Substitutions in a minibinder against a grass dirigent protein

The surface this binder covers, on a dirigent protein from Panicoideae, consists mostly of beta strands and their connecting loops. It offers backbone groups for strand pairing, along with hydrophobic patches interspersed with aspartates.

Target sequence: MHPGNCFGDTVAVDDLLTAGLAAGSAPVGRAQGTYMTGSMSRPVFVVAVTLMLAAGPYNGSTLVVAGRDDTSQPVRELAVVGGTGALRRAAGHVLWSTARVESSVHAVLQLDVHASVPAPSKTAAAELLVSSA

Starting binder, 84 residues: DVVAVRDLSGEGINAREVIDADGNISLTLFSYHQLRFGEPNFVVTFADLDEDDDDASDAALERRARNIFRMMVGLPPLSDDDEQ

Predicted structure:
């Protein structure tokens, strides 16, 4: 099927996120969002996905990832456009690749997240530490 | 009393220390893409669908969804000869 034959088709996903590729790897959250076919001629998806983190130091926080996913390339770079909770005002990128194709209907993506968040002010942090003593 | 600092997040990690110590976040995550027909957690909305068209049969839509999945993971689409 030519990419133009599915132009505008949209996939909604609710993927399990894990910390490792191996079976039984610890779940860490969900990737939720949309992929829309965005090119009449190339295998390009317009992506908007929220990474909801449910384990580890960022439990209860999210990262929002968006960009152009040209799947003819082995590694695609998408932007971290924001975050919530402990990741408020996050910015950076995610390297997006296919780690393994398990079958015609099952695959595992690898997401290498590189982001930064603003540090809290020293005055606010010092006041909080004093008040909690 | 260095260890007396209370965790702001309640997760055993002081949020200020995590941010001050690194400022940078590097995570490797694995996202499980699975196309399951009849399952609500992977839904394809087909653009330009005409329900009176032969291409609107259940079999044709399943093939279209399989081709979208293949594109998402970097595989070429199924050809007409792939169904023989």
């Amino acid at each position: 099927m030519h990419p133009g034959n599915c132009f505008g088709d949209t996939v909604a996903v609710d993927d399990l996120l894990t910390a490792g590729l191996a079976a039984g790897s610890a779940p860490v959250g969900r990737a939720q969002g949309t992929y829309m076919t965005g090119s009449m001629s190339r295998p390009v998806f317009v992506v908007a996905v929220t990474l909801m983190l449910a384990a580890g130091p960022y439990n209860g926080s999210t990262l929002v990832v968006a960009g152009r996913d040209d799947t003819s390339q082995p590694v695609r770079e998408l932007a971290v456009v924001g975050g919530t909770g402990a990741l408020r005002r996050a910015a950076g990128h995610v390297l997006w690749s296919t780690a393994r194709v398990e079958s015609s209907v099952h695959a595992v993506l690898q997401l290498d997240v590189h982001a930064s968040v603003p540090a809290p002010s020293k005055t606010a942090a010092a006041e909080l530490l004093v008040s909690s003593a | 009393d260095v260890v007396a600092v209370r965790d702001l997040s309640g997760e055993g990690i002081n949020a200020r220390e995590v941010i001050d110590a690194d400022g940078n976040i590097s995570l490797t995550l694995f996202s499980y893409h699975q196309l399951r027909f009849g399952e609500p957690n992977f839904v394809v909305t087909f653009a330009d669908l005409d329900e009176d068209d032969d291409d609107a049969s259940d079999a044709a839509l399943e093939r279209r969804a399989r081709n979208i999945f293949r594109m998402m993971v970097g595989l070429p689409p199924l050809s007409d000869d792939d169904e023989q």

At the outset, binder strand 3 pairs with the target between V105 and V117, and strand 4 pairs with target T10, A12 and D14. The binder's helix covers a patch around target Y35 and F45. Below, target residues are labelled as such, and all others belong to the binder.

All structures here are computed rather than measured, as is every verdict on whether binding rises, falls or holds. Each step modifies the incumbent, meaning the best design so far, and its substitutions are kept only if they improve on it.

Step 1. S26A removes a strand 3 hydroxyl that hydrogen bonds to target H114, while F46Y adds one to a loop residue grazing target D9. Predicted binding is about the same. A26 only brushes the target, Y46 gains nothing, and R66 loses its hydrogen bond to target S104. Neither lost bond seems to matter much.

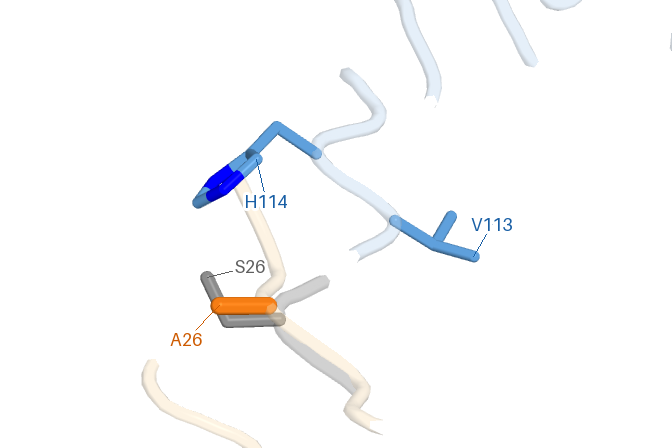
S26A beside target V113 and H114, with the old side chain in gray, the new one in orange and target residues in blue. The close-ups each come from a single predicted structure, whose polar contacts are dashed; the text counts only contacts that most of the models share.

Step 2. V5Q and R16K alter positions in strands 1 and 2 that have no lasting contact with the target. The modelled interaction is essentially unchanged. The new side chains also stay clear of the interface, which probably explains why.

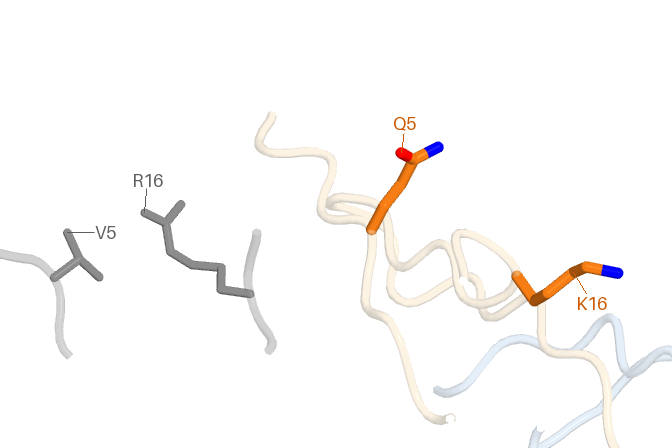
V5Q and R16K, with the old binder overlaid on the new pose and no target residue near enough to draw.

Step 3. R16S, away from the interface, accompanies Y32F in strand 3, where the tyrosine rests on target T18 and V108 and hydrogen bonds to the backbone of target L21. The variant is level with the incumbent by the score. F32 keeps the packing and its backbone pairing with target L16, so the hydroxyl appears dispensable.

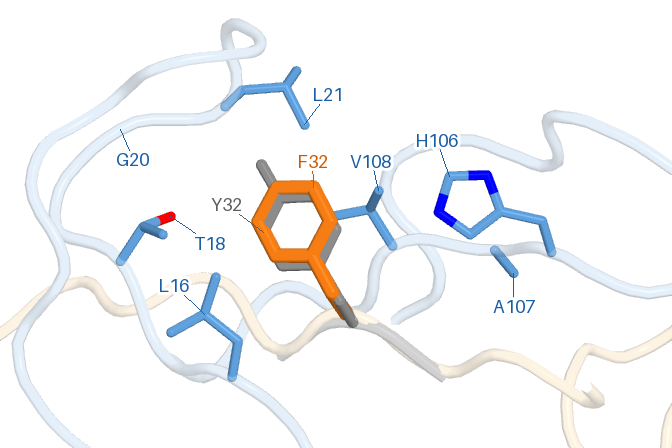
Y32F among target L16, T18, L21 and V108.

Step 4. L27M changes a strand 3 residue paired with target V113, and A47K a loop residue that touches target G8 and bonds through its backbone to target D9. Little change in affinity is expected. M27 adds packing against target Y58 and V113, to no evident benefit, while K47 repeats the contacts of alanine.

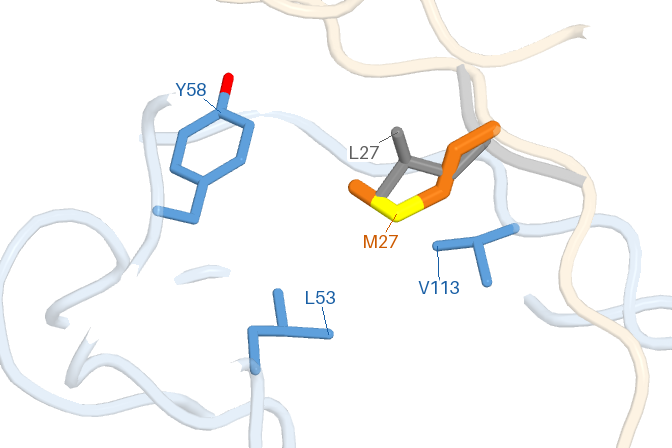
L27M with target L53, Y58 and V113.

Step 5. Q34L makes a strand 3 contact with target H106 hydrophobic, and L75E puts a charge on a loop residue lying against target V101. Predicted binding holds steady. Both replacements keep their partners, suggesting that neither contact is chemically demanding in this pose.

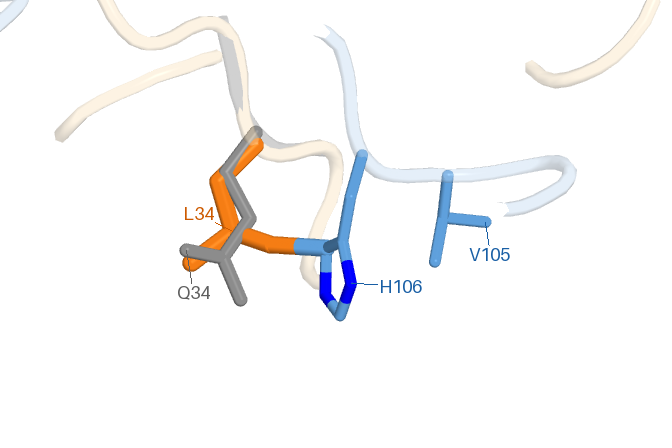
Q34L next to target V105 and H106.

Step 6. D20V replaces a strand 2 residue that skims target A119, and Y32N takes away the ring lying on target T18 and V108. The result is a comparable predicted binder. V20 has no stable partner, but N32 retains the strand pairing and hydrogen bonds to target H106 and the target L16 backbone. These polar contacts may compensate for the missing ring.

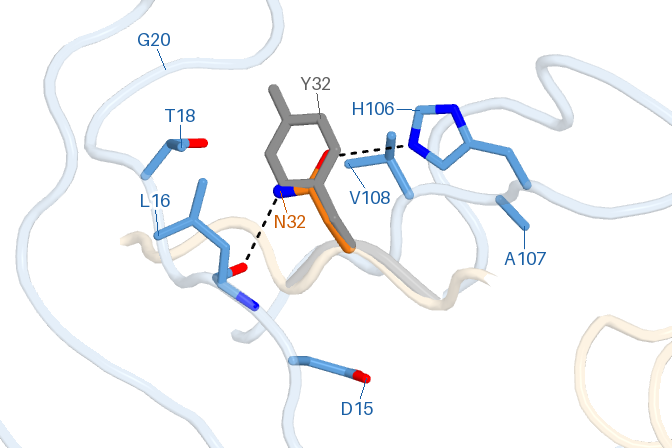
Y32N near target L16, T18, H106 and V108.

Step 7. S31A deletes a strand 3 hydroxyl bonded to target D15, and F37P places proline at a loop position with no regular target contact. Predicted binding is stronger, and this design becomes the incumbent. A31 remains paired with target L109, while M72 gains a backbone hydrogen bond to target R76 and the helix sheds some packing. The contacts offer no clear explanation. Alanine may suit the nearby target leucines, or proline may stiffen the loop, but the effects cannot be separated.

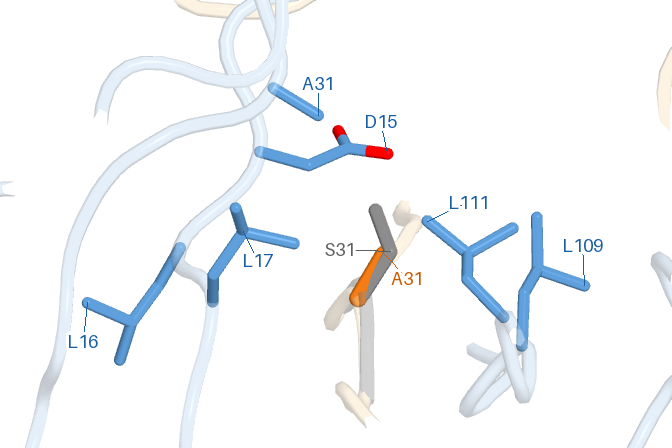
S31A amid target D15, L17, L109 and L111.

Step 8. E17R reverses a strand 2 charge that lies against target P57 and Y58, hydrogen bonding to the latter. F42Y modifies a strand 4 ring resting on target V11 and V13. The modelled interaction stays much as it was. R17 loses its contacts, and Y42 exchanges packing on target V13 for a hydrogen bond to target Y35, so gains and losses may be small or offsetting.

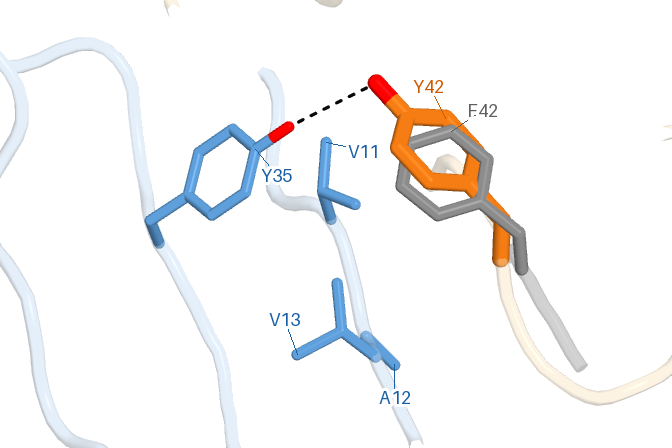
F42Y with target V11, V13 and Y35.

Step 9. E11Y changes a loop residue without a steady partner, and I25F enlarges a strand 3 side chain touching target Y58 and V117. The pair is expected to leave affinity about where it is. Y11 grazes target A55 and G56, while F25 moves onto target L63, L87, A115 and S116. Packing seems to be relocated more than improved.

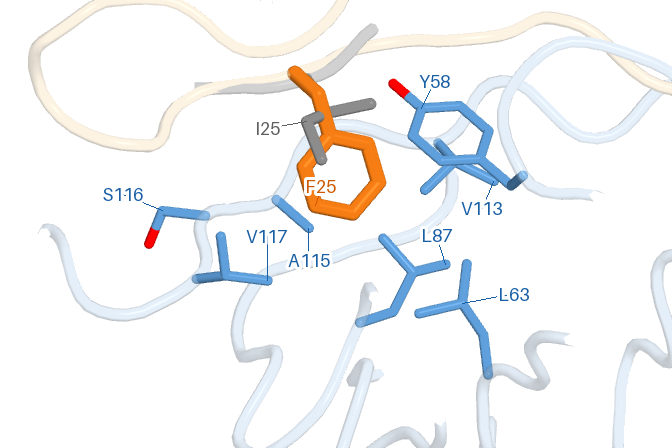
I25F among target Y58, L63, L87, A115 and V117.

Step 10. R6K alters a strand 1 residue just within reach of target P57, and F69S removes a helix ring spread over target S104 through A107. By the score, this is a tie. K6 stays marginal and S69 has no lasting contact. L35 now lies against target H106 and A107, perhaps covering for the ring.

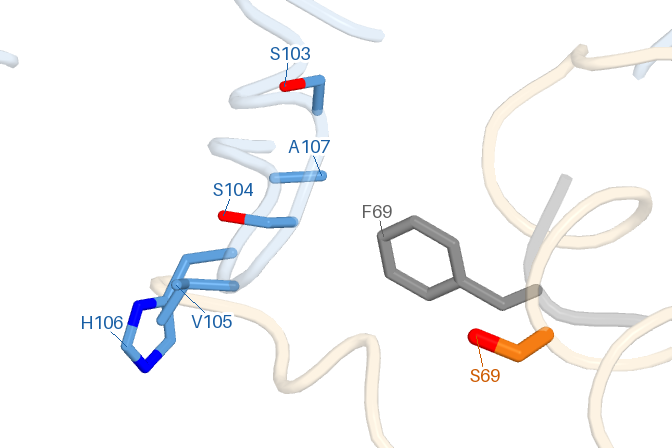
F69S beside target S103 through A107.

Step 11. N67W and M72Q both fall in the helix, where N67 touches target M1 and M72 lies on target Y35 and F45. Predicted binding is similar to the incumbent's. W67 spreads across the target's N terminus, and Q72 keeps methionine's packing while hydrogen bonding to target D69. The added contacts bring no clear gain, possibly because a chain end is a mobile partner.

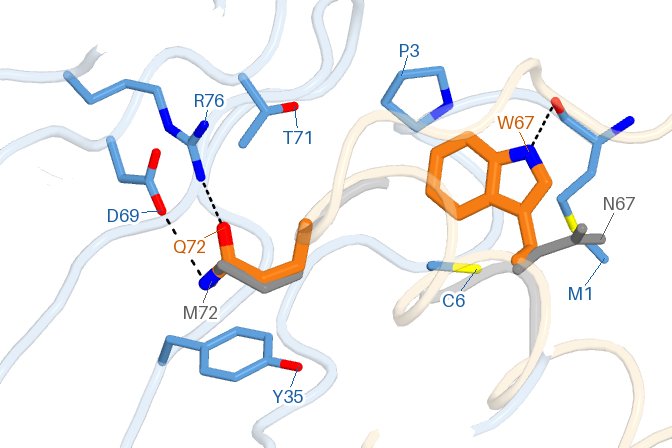
M72Q and N67W with target M1, P3, C6, Y35 and D69.

Step 12. T28K replaces a strand 3 threonine that touches target Q110 and hydrogen bonds to target D112. M72S shortens the side chain over target Y35 and F45. The variant is neither a better nor a poorer predicted binder. K28 loses the hydrogen bond, while S72 still meets both rings and bonds to target Y35. As in step 11, methionine looks optional here.

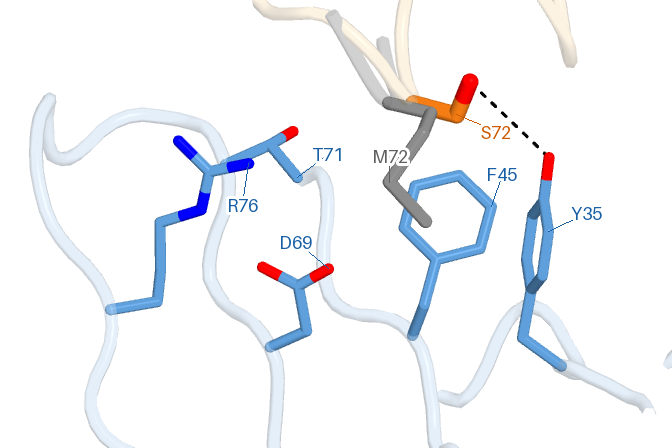
M72S near target Y35, F45 and R76.

Step 13. G12M adds a side chain to a loop position off the interface, and M71V shortens a helix residue lying on target P43 and F45. The modelled interaction is about as strong as before. M12 finds no partner. V71 preserves the packing and the backbone hydrogen bond to target T71, so a smaller hydrophobe apparently suffices.

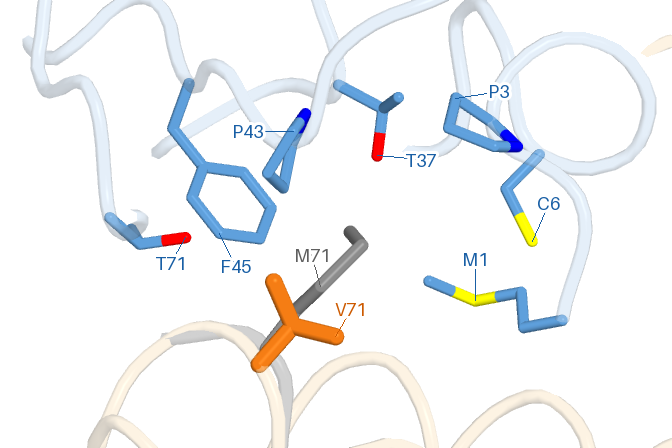
M71V with target P43, F45 and T71.

Step 14. S26E and H33L both lie in strand 3. S26 hydrogen bonds to target H114, while H33 sits against target V13, D15, Y35 and L109, bonding to the aspartate and tyrosine. Predicted binding is far stronger, and both substitutions join S31A and F37P in the incumbent. The strand slides by two residues, so position 33 pairs with target L109 instead of target A107, and L27 with target A115 instead of target V113. L33 nestles against target D15, L17, A31 and L109, E26 hydrogen bonds to target S116, and L8 and I13 reach target Y58. Leucine's fit to a largely nonpolar site plausibly favors the new register, though neither substitution is tested alone.

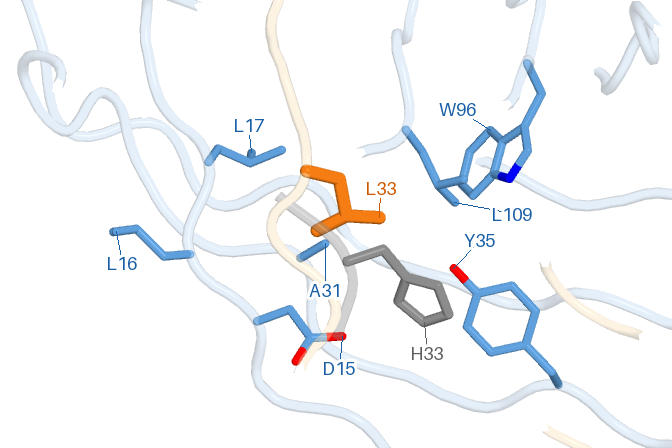
H33L among target D15, L17, A31, Y35 and L109, with the old binder overlaid on the new pose.

Step 15. E11R changes a loop residue brushing target A55 through P57, and F69D replaces the helix ring on target H106 and A107. This is a poorer predicted binder, and the incumbent stays. R11 remains peripheral, D69 only grazes target S104, and N41 loses its pairing with target D14. Since serine is tolerated at position 69 in step 10, ring loss alone is an incomplete explanation. The charge may be costly, the shifted pose may need the ring more, or E11R may contribute.

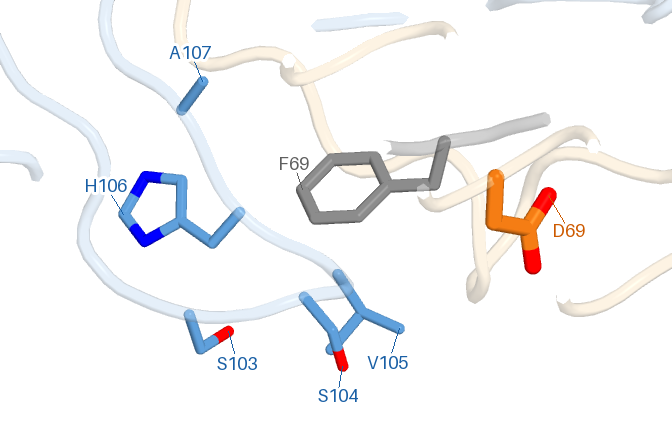
F69D alongside target S104, H106 and A107.

Step 16. F42I removes the strand 4 ring on target V11 and V13, and M71D introduces an acid where methionine meets target P43 and F45. Together they are expected to reduce affinity, and are dropped. I42 shifts to target V13 and D15, while D71 keeps methionine's neighbors. Valine is tolerated there in step 13, so stripping water from a carboxylate on a nonpolar patch is a likely cost, although F42I may share the blame.

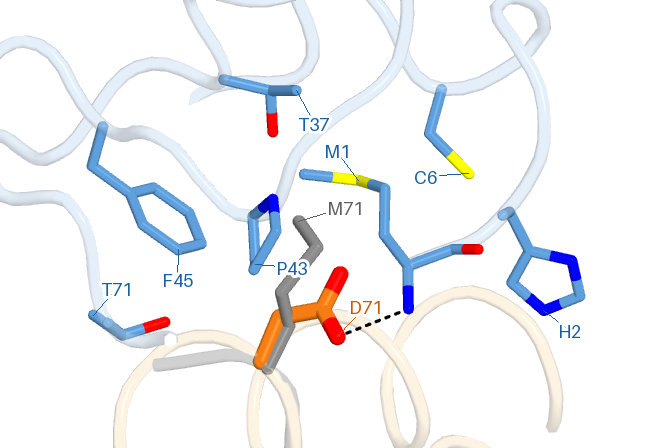
M71D facing target P43, F45 and T71.

Step 17. I13L and L27I swap isomers at a loop position touching target V28, A55 and Y58, and a strand 3 position touching target Y58. Predicted affinity hardly moves. Both residues keep their partners, suggesting that hydrophobic character counts for more than branching.

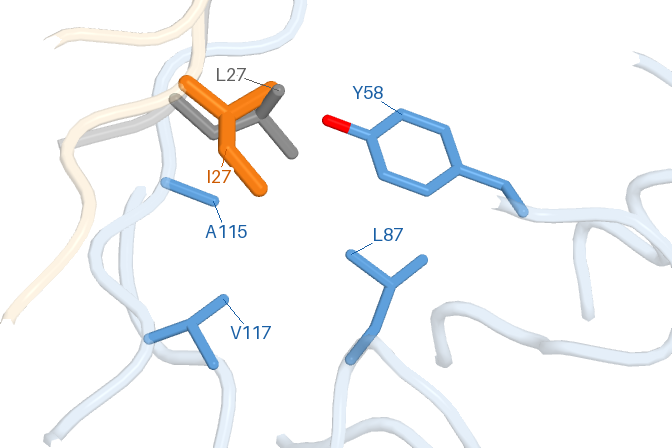
L27I near target Y58, L87, A115 and V117.

Step 18. T28P puts proline in strand 3 where threonine leans on target H114, and T45I changes a strand 4 residue paired with target T10. The score does not distinguish this variant from the incumbent. P28 makes only slight contact, whereas I45 keeps the pairing and adds packing on target T10. That may balance losses elsewhere, including the contacts of I13 and L29 with target Y58.

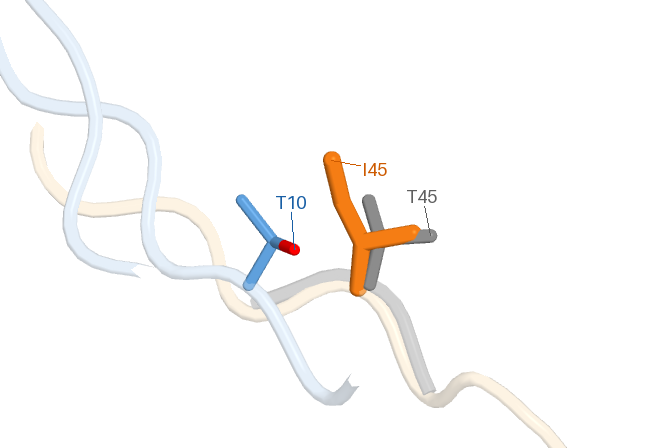
T45I beside target T10.

Step 19. G23I and N24V place branched hydrophobes at the start of strand 3, where G23 skims target V117 and A119, and N24 hydrogen bonds to the target A119 backbone. The modelled interaction gets weaker, so neither is kept. The pose moves, with I23 pairing with target V117 in a position held by I25 in the incumbent. V24 lacks asparagine's bond, and L8 and I13 leave target Y58. These losses probably outweigh the new contacts.

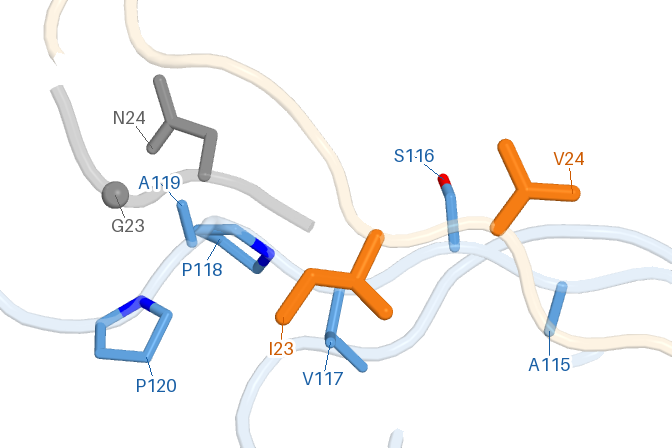
G23I and N24V along target A115 through P120, with the old binder overlaid on the new pose.

The best design overall comes from step 14. It carries S26E, S31A, H33L and F37P, and is a far better predicted binder than the start, with a confidently modelled interface.

Final sequence: DVVAVRDLSGEGINAREVIDADGNIELTLFAYLQLRPGEPNFVVTFADLDEDDDDASDAALERRARNIFRMMVGLPPLSDDDEQ

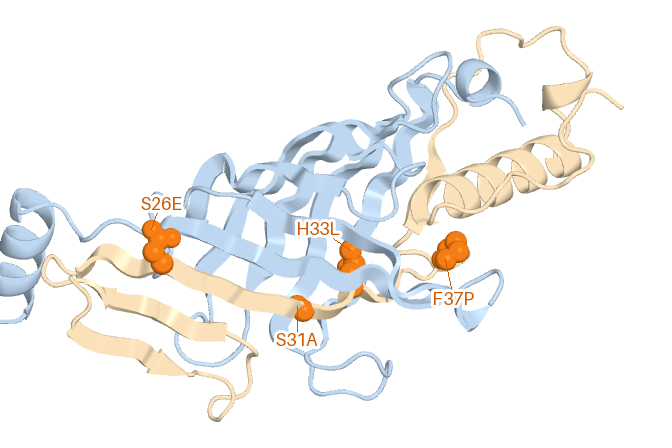
The final complex, with the target in pale blue, the binder in pale orange and side chains that differ from the start as orange spheres.

The predictions favor a binder built on backbone pairing, with strand 3 running along target A107 to V117 in the shifted register and strand 4 along target T10 to D14. The preferred side chains are leucine at 33, against target L17 and L109, together with glutamate at 26, bonded to target S116, plus alanine at 31 together with proline at 37. The evidence supports these as pairs. In this register, Y32 covers target A19 to L21 and V108, while Q34 hydrogen bonds to target T18 and H106, so their tolerance before the shift may no longer apply.

Around the strands, the models favor hydrophobic side chains at 8, 13, 27 and 29 near target Y58, an aromatic ring at 42 over target V11, and nonpolar helix residues at 68 and 71 over target F45. Position 72 accepts neutral polar residues, at least in the earlier pose.

The changes to avoid, each predicted to weaken binding as part of a pair, are aspartate at 69 or 71, isoleucine at 42, and branched hydrophobes replacing G23 and N24. Extra peripheral contacts do little for predicted affinity, and the largest computed gain comes with a change in how the main strand lines up with the target.